The target, an addiction module antidote protein from Nitrobacteraceae: MTKIKQHDAAEYLDSPETIAAYITKALESGDPSLIAMAIGVAARAKGIGEVAEKVGLSRENLYLSLGGEAKPEFSTILKVLQAVEIGLIARPAQNQAASKGEADGLVETVDLLRPHIDSR

The starting binder, a nanobody: QVQLQESGGGLVQAGGSLRLSCAAAGRTPTFPARGWFRQAPGKEREFVGTMEGVMDSTYYADSVKGRFIISRDNAKNTVYLQMNSLKPEDTAVYYCAALNLMYPRGGIFKYWGQGTQVTVSS

Backbone model:
Amino acid sequence: MTKIKQHDAAEYLDSPETIAAYITKALESGDPSLIAMAIGVAARAKGIGEVAEKVGLSRENLYLSLGGEAKPEFSTILKVLQAVEIGLIARPAQNQAASKGEADGLVETVDLLRPHIDSR
Amino acid sequence: QVQLQESGGGLVQAGGSLRLSCAAAGRTPTFPARGWFRQAPGKEREFVGTMEGVMDSTYYADSVKGRFIISRDNAKNTVYLQMNSLKPEDTAVYYCAALNLMYPRGGIFKYWGQGTQVTVSS
């Protein structure tokens, strides 16, 4: 079998938890276009028609907004995230050794919210 | 306009190593996957390997598994193919390709580079 199914991440985004992990990884890149594309992959995994309806865009316009060449409004991004059942939580940026960010026990609350993410 | 530019090809003796680069011009991050294909003279284009752009998951053809490694430098928007333990049968033009979400019916890899020649002498 020569099909390349493993490279289509949308096939593996079958739960809010896997979608959250995917988008979190994209956010760590700091690349706005990659982030938009990752959100687009999540929308495809959820169902592009369902997401487009919830966001109030045609399927075509949703593809264009998240295709990486457009600069979608942040309100559009928030609506898509809601449609794929993803909430946003802010935490301090962490681009150094993880031990510094957890010294004061502040990290314990975040661990309860994201049990499958160990990088806190 | 997405432009992919391969580089790093050349002549190498069997058993040697070579590293190919695939840079995306214009910094267009519209594709979640970038992959490598190759075509030897008189043969059909053959899948070599791919890397998903967010999770960095990789998948390789059996013929290169364990010898070729795909990696990425996000700062340069560049994907690499490290080719080790090269064999004469690896001689081919190597192409970089990318998947674009805007064209879901256009197949897995929509955009292609022009190719770079790799020649492995015995």
């Amino acid at each position: 079998m020569t099909k390349i199914k493993q490279h289509d991440a949308a096939e593996y985004l079958d739960s809010p938890e896997t979608i959250a992990a995917y988008i979190t990884k994209a956010l760590e890149s700091g690349d706005p276009s990659l982030i938009a594309m990752a959100i687009g992959v999540a929308a495809r995994a959820k169902g592009i028609g369902e997401v487009a309806e919830k966001v109030g865009l045609s399927r075509e316009n949703l593809y264009l907004s998240l295709g990486g060449e457009a600069k979608p409004e942040f309100s559009t991004i928030l609506k898509v995230l809601q449609a794929v059942e993803i909430g946003l939580i802010a935490r301090p940026a962490q681009n150094q050794a993880a031990s510094k960010g957890e010294a004061d026990g502040l990290v314990e609350t975040v661990d309860l919210l994201r049990p499958h993410i160990d990088s806190r | 306009q997405v432009q992919l530019q391969e580089s790093g090809g050349g002549l190498v003796q069997a058993g040697g190593s070579l590293r190919l680069s695939c840079a995306a011009a214009g910094r267009t991050p519209t594709f979640p996957a970038r992959g490598w294909f190759r075509q030897a003279p008189g043969k059909e284009r053959e899948f070599v390997g791919t890397m998903e752009g967010v999770m960095d998951s990789t998948y390789y053809a059996d013929s290169v598994k364990g010898r070729f490694i795909i990696s990425r430098d996000n700062a340069k928007n560049t994907v690499y193919l490290q080719m080790n333990s090269l064999k004469p049968e690896d001689t081919a033009v190597y192409y970089c390709a990318a998947l674009n979400l805007m064209y879901p019916r256009g197949g897995i890899f929509k955009y292609w580079g022009q190719g770079t020649q790799v020649t492995v002498s015995s």

The site is mostly helical. It spans the target's N-terminal stretch, a largely nonpolar patch around Tyr22, Leu34, Met37 and Val41, and the region from Arg59 to Glu69. Numbering is sequential along each chain, with no antibody scheme. Every structure and outcome here is a computed prediction, and none is a measurement.

Step 1 swaps in V54P, Y59F and I108V. The binder's Val54, in CDR2, rests against target Tyr22, Lys25, Ala26 and Leu34, while Tyr59 and Ile108 have no lasting contacts. With these three, the nanobody ends up a weaker predicted binder, with no reliable pose. Proline may distort CDR2, though its effect is not isolated.

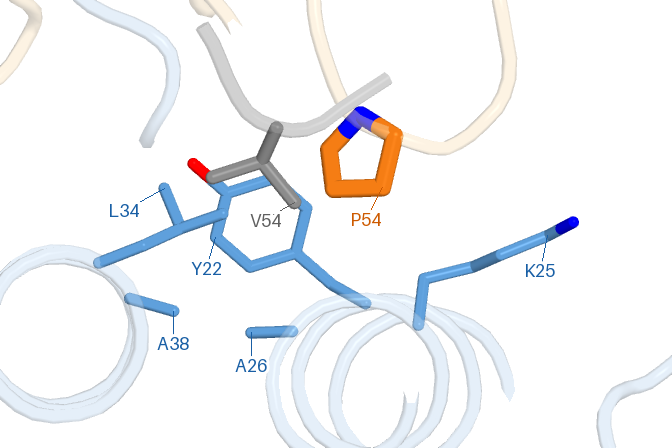
V54P, with the old side chain gray, the new one orange, and target Tyr22, Lys25, Ala26, Leu34 and Ala38 blue. Only one of the repeated predictions is pictured each time, with dashes for its possible hydrogen bonds; the text follows the consensus of the predictions, so the two can differ.

Step 2 combines T30S, P32I and V54P. In CDR1, Thr30 grazes target Met37, Gly67 and Gly68, and Pro32 leans on Val41. The variant is predicted to reduce affinity. Its placement is uncertain, and the recurring Pro54 is a suspect.

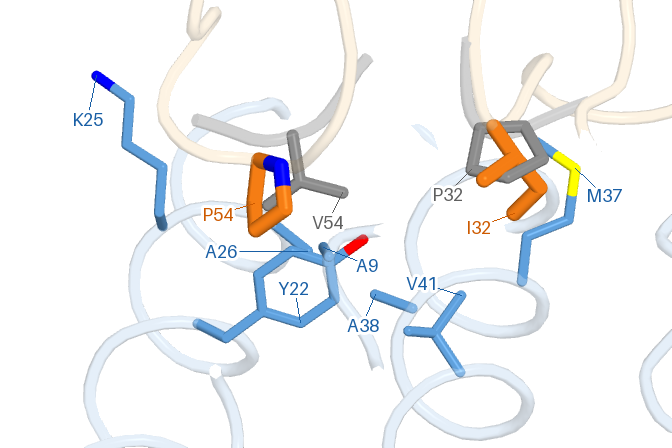
V54P and P32I laid onto the earlier pose, near target Tyr22, Met37 and Val41.

Step 3 tries V54I alone, at the valine facing target Tyr22 and Leu34. This version is predicted to bind more tightly and becomes the running best. Ile54 keeps valine's partners and adds target Ala38, so the extra carbon probably fills spare nonpolar space.

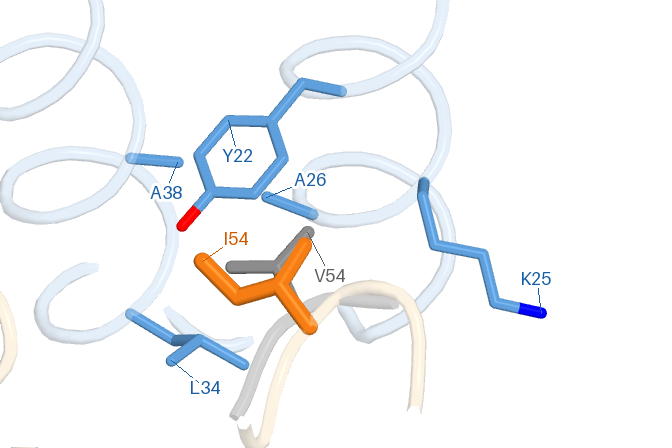
V54I among target Tyr22, Lys25, Ala26, Leu34 and Ala38.

Step 4 makes P29V, T30R and P32V in CDR1. Pro29 skims the target around Ser33, Thr30 meets Gly68 and Glu69, and Pro32 meets Leu34 and Met37. As modelled, the mutant looks like a large setback. No dependable pose emerges; losing both prolines may leave the loop too flexible.

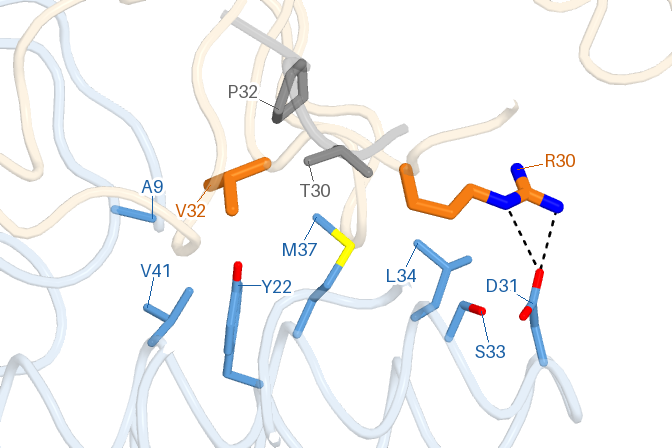
T30R and P32V near target Ser33, Leu34, Met37 and Val41.

Step 5 pairs I54V with P104A. Ile54 occupies the target's nonpolar patch, and Pro104, in CDR3, touches target Asp8. Swap both and predicted binding ends up weaker. The pose is unresolved, but the loss fits the earlier preference for isoleucine over valine.

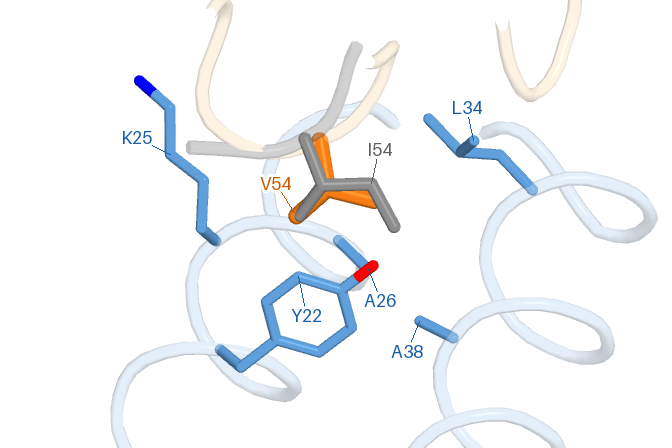
I54V beside target Tyr22, Leu34 and Ala38.

Step 6 brings P32Y, G53A and P104A. Pro32 lies on target Leu34 and Met37, Gly53 has no stable partner, and Pro104 sits on Asp8. The variant enhances computed affinity, and all three swaps carry forward. In a shifted pose, Tyr32 hydrogen-bonds to the target's Ala9 backbone and lies against Met37 and Val41, while both alanines make only glancing contact. Tyrosine may help by bridging two target segments, but credit cannot be assigned.

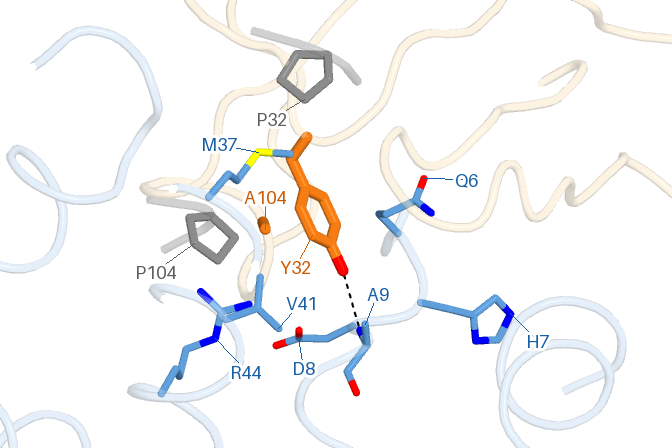
P32Y and P104A with target Asp8, Ala9, Met37, Val41 and Arg44.

Step 7 tests P29V and E52S. Pro29 contacts target Glu69, and Glu52, in CDR2, hydrogen-bonds to target Tyr22. This binder is predicted to hold on far more loosely, and cannot be placed reliably. Serine may be too short to reach Tyr22, although P29V also features in an earlier large loss.

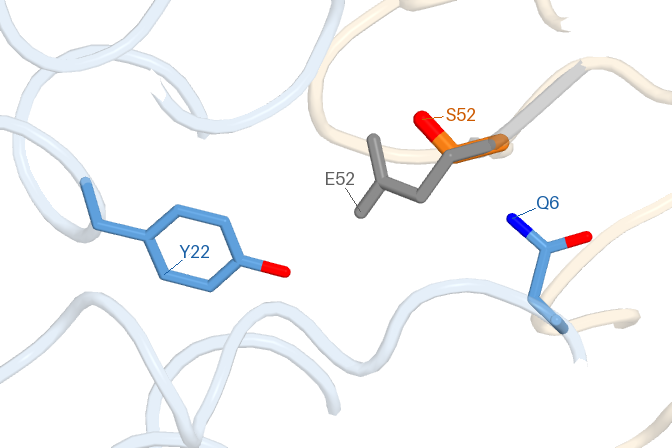
E52S laid onto the earlier pose, with target Gln6 and Tyr22.

Step 8 introduces T28S, A33Y and M55L. Thr28 is off the interface, Ala33 touches target Gln6, and Met55 lies on Tyr22 and Lys25. The mutant looks like a predicted improvement and becomes the running best. Tyr33 adds hydrogen bonds to the target backbone at His7 and Ala9, Leu55 keeps methionine's partners, and Ser28 stays free. The new bonds are a plausible cause, untested alone.

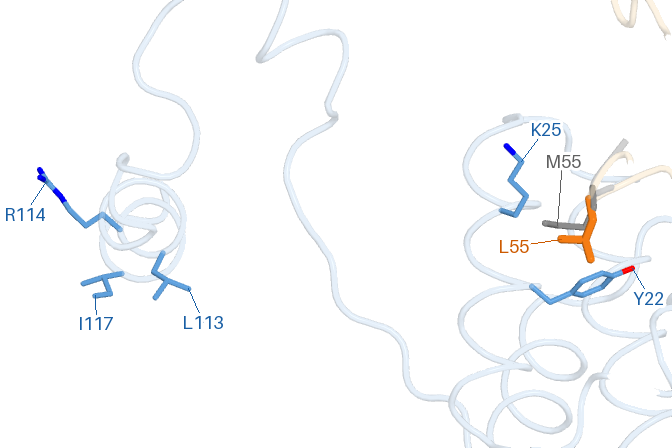
M55L with target Tyr22, Lys25, Leu113, Arg114 and Ile117.

Step 9 makes Y32M and S57D. Tyr32 hydrogen-bonds to target Asp8 and the backbone of Ala9 and Ala10, and covers Met37 and Val41; Ser57 has no regular contact. With these swaps the nanobody ends up a weaker binder in the prediction. Met32 keeps only Met37, Asp57 brushes target Ile117, and a pose shift costs binder Leu101 its hold around Val41. Methionine's lack of a hydroxyl likely matters.

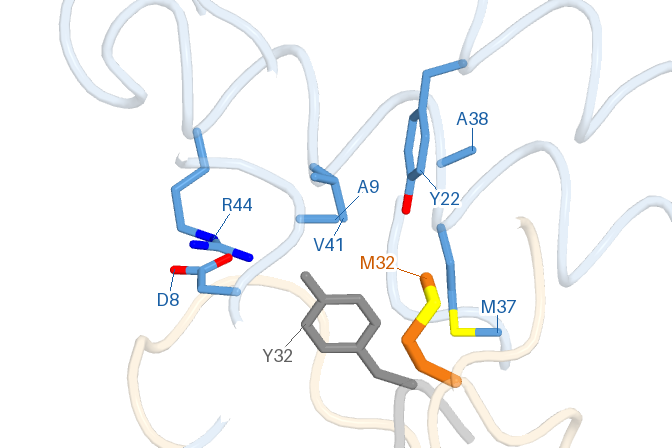
Y32M near target Asp8, Ala9, Met37 and Val41.

Step 10 pairs T30S with L101F. Thr30 touches target Ser33, Leu34, Met37 and Gly68, while Leu101, in CDR3, nestles among Met37, Gly40, Val41, Tyr63 and Gly67. The variant lowers modelled affinity. The binder moves, putting Phe101 on target Leu64 and Gly67 and Ser30 by Asp31 and Leu34, and Tyr32 loses its bonds to Asp8 and Ala9. The ring may be too bulky for leucine's niche.

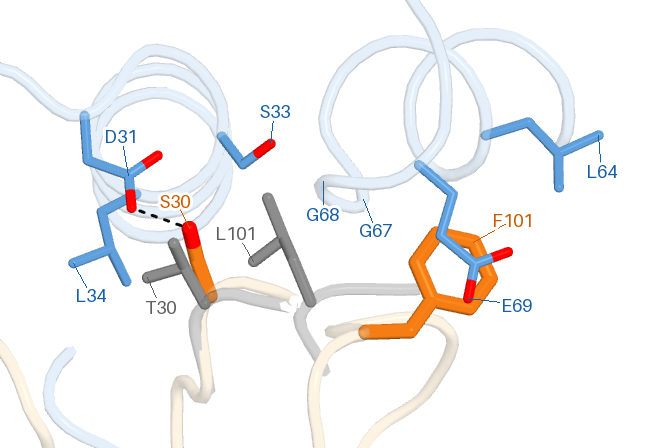
L101F and T30S, with the old binder laid onto the new pose, near target Asp31, Leu34, Leu64 and Gly67.

Step 11 tries R105E alone. Arg105, in CDR3, only brushes target Asp8 and Arg44. The binder is now expected to bind more tightly, and the swap is kept. Glu105 forms a salt bridge with target Arg59 and both hydrogen-bonds to and rests on Tyr63. A negative charge probably suits this arginine-bearing surface better than a positive one.

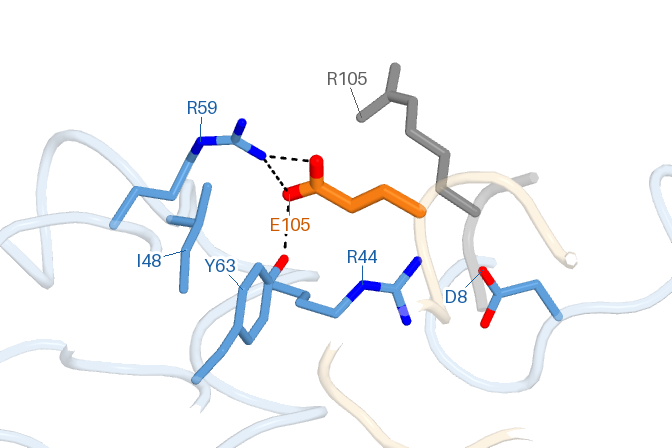
R105E with target Arg44, Arg59 and Tyr63.

Step 12 combines Y33N, T50M and E105Y. Tyr33 and Thr50 touch target Ile4, Tyr33 also bonds to the Ala9 backbone, and Glu105 holds Arg59 and Tyr63. The mutant looks like a long way backward in the prediction. The pose moves, with Met50 on target His7, Asn33 just reaching it, and Tyr105 on Arg44. Losing both the backbone bond and the salt bridge is the likely cost.

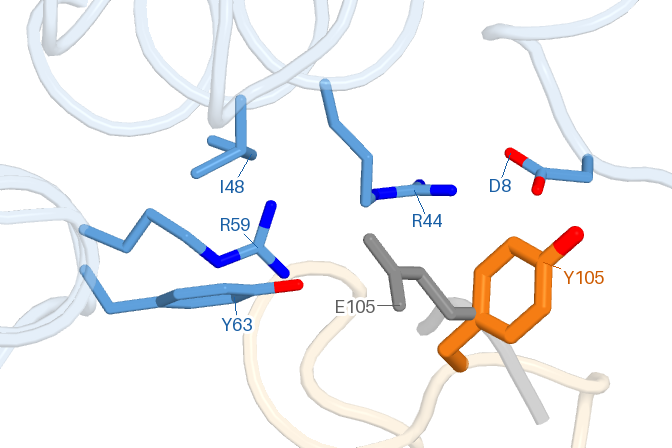
E105Y with target Arg44, Arg59 and Tyr63.

Step 13 makes T30V, Y33S and G107R. Thr30 lies on target Ser33, Leu34 and Met37, Tyr33 engages Ile4 and Ala9, and Gly107 pairs backbone to backbone with Ile4. Swap these in and computed binding ends up far weaker. In an altered pose, Arg107 gains a salt bridge to target Glu11, but Ser33 detaches and Val30 scarcely touches. The new charge pair apparently cannot replace the lost contacts.

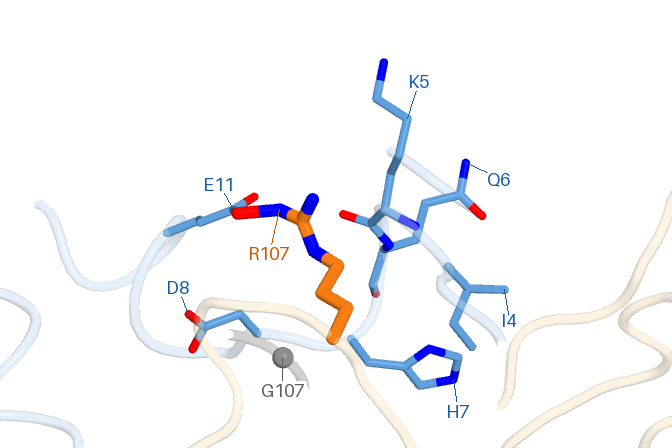
G107R near target Ile4, Gln6 and Glu11.

Step 14 tests M102R and F109Y in CDR3. Met102 rests on target Tyr63 and Leu64; Phe109 touches Ile4 and shares a backbone hydrogen bond with Thr2. The variant raises predicted affinity and becomes the running best. Arg102 forms a salt bridge with target Glu60, while Tyr109 only grazes Ile4. Charge pairing seems the likelier contributor, though the swaps are not separated.

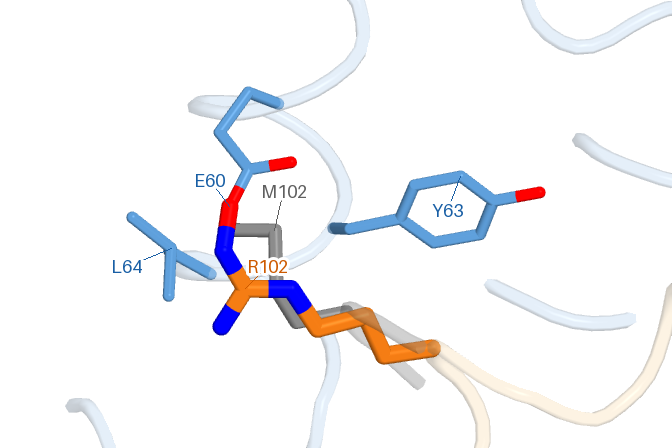
M102R with target Glu60, Tyr63 and Leu64.

Step 15 tries I108E, at a CDR3 residue with no lasting target contact. It is predicted to bind about like the running best and is not kept. Glu108 merely skims target Thr2, which suggests a peripheral position.

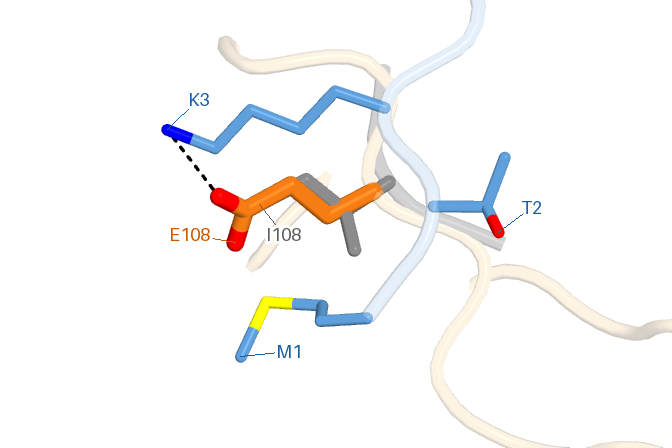
I108E near target Met1, Thr2 and Lys3.

Step 16 brings L55E, Y59W and E105L. Leu55 touches target Tyr22, Tyr59 touches His7, and Glu105 pairs with Arg59 while its backbone bonds to Gln6. As modelled, the mutant looks like a major loss. Glu55 stays on target Tyr22, Trp59 bonds to His7 and reaches Tyr12, and Leu105 settles on Arg44. The missing salt bridge, or a charge beside the nonpolar patch, may outweigh tryptophan's added contacts.

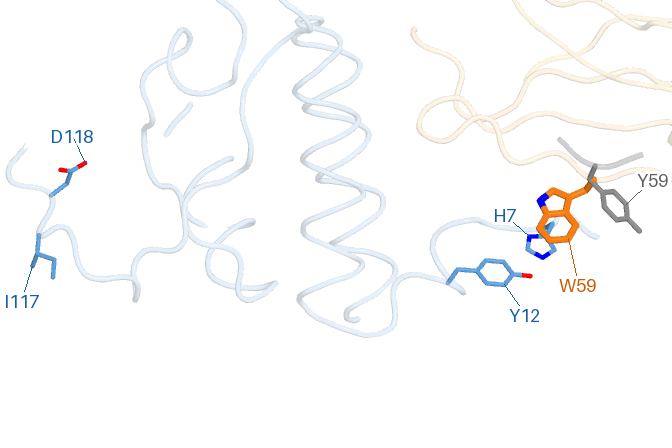
Y59W with target His7 and Tyr12.

Step 17 combines N100T, Y103D and I108E in CDR3. Asn100 grazes target Glu69, and the other two have no stable partners. Swap them in and the nanobody ends up a stronger predicted binder, so all three stay. None of the new residues holds the target steadily, although binder Thr30 gains hydrogen bonds to Glu69 and Leu55 regains Lys25. Contacts at the swapped positions do not explain the gain.

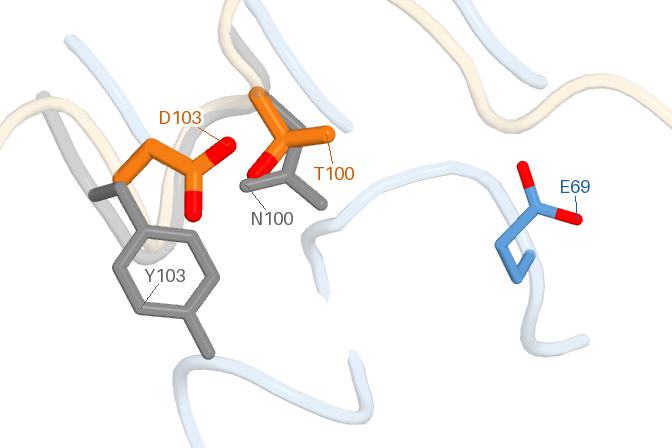
N100T and Y103D with target Glu69.

The step 17 design is the overall best, predicted to bind far better than the start and with a confidently modelled interface. It carries T28S, P32Y, A33Y, G53A, V54I, M55L, N100T, M102R, Y103D, P104A, R105E, I108E and F109Y.

Its sequence: QVQLQESGGGLVQAGGSLRLSCAAAGRSPTFYYRGWFRQAPGKEREFVGTMEAILDSTYYADSVKGRFIISRDNAKNTVYLQMNSLKPEDTAVYYCAALTLRDAEGGEYKYWGQGTQVTVSS

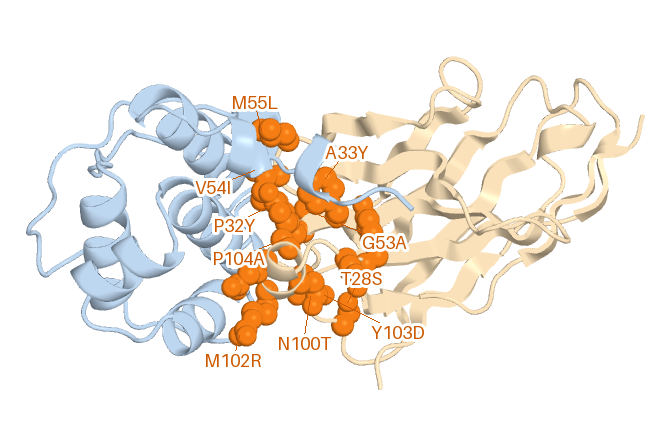
The whole final complex, target pale blue and binder pale orange, with side chains that differ from the start as orange spheres.

Against this target, the predictions favor a nonpolar core flanked by specific polar contacts. In CDR1, they favor tyrosines at 32 and 33, which offer rings for packing and hydrogen-bond to the target's backbone between His7 and Ala10. In CDR2, they favor Ile54 in the patch around target Tyr22 and Ala38, with Leu55 alongside and Glu52 bonded to Tyr22. In CDR3, they favor Leu101 against target Val41 and Tyr63, and complementary charges: Glu105 for target Arg59 and Arg102 for target Glu60. Only the gains from Ile54 and Glu105 are isolated by single swaps. On the weaker evidence of combined swaps, the predictions argue against proline at binder position 54, replacing Pro29 or Thr30, shrinking residue 33 or 52, a bulky ring at 101, and giving up the acid at 105.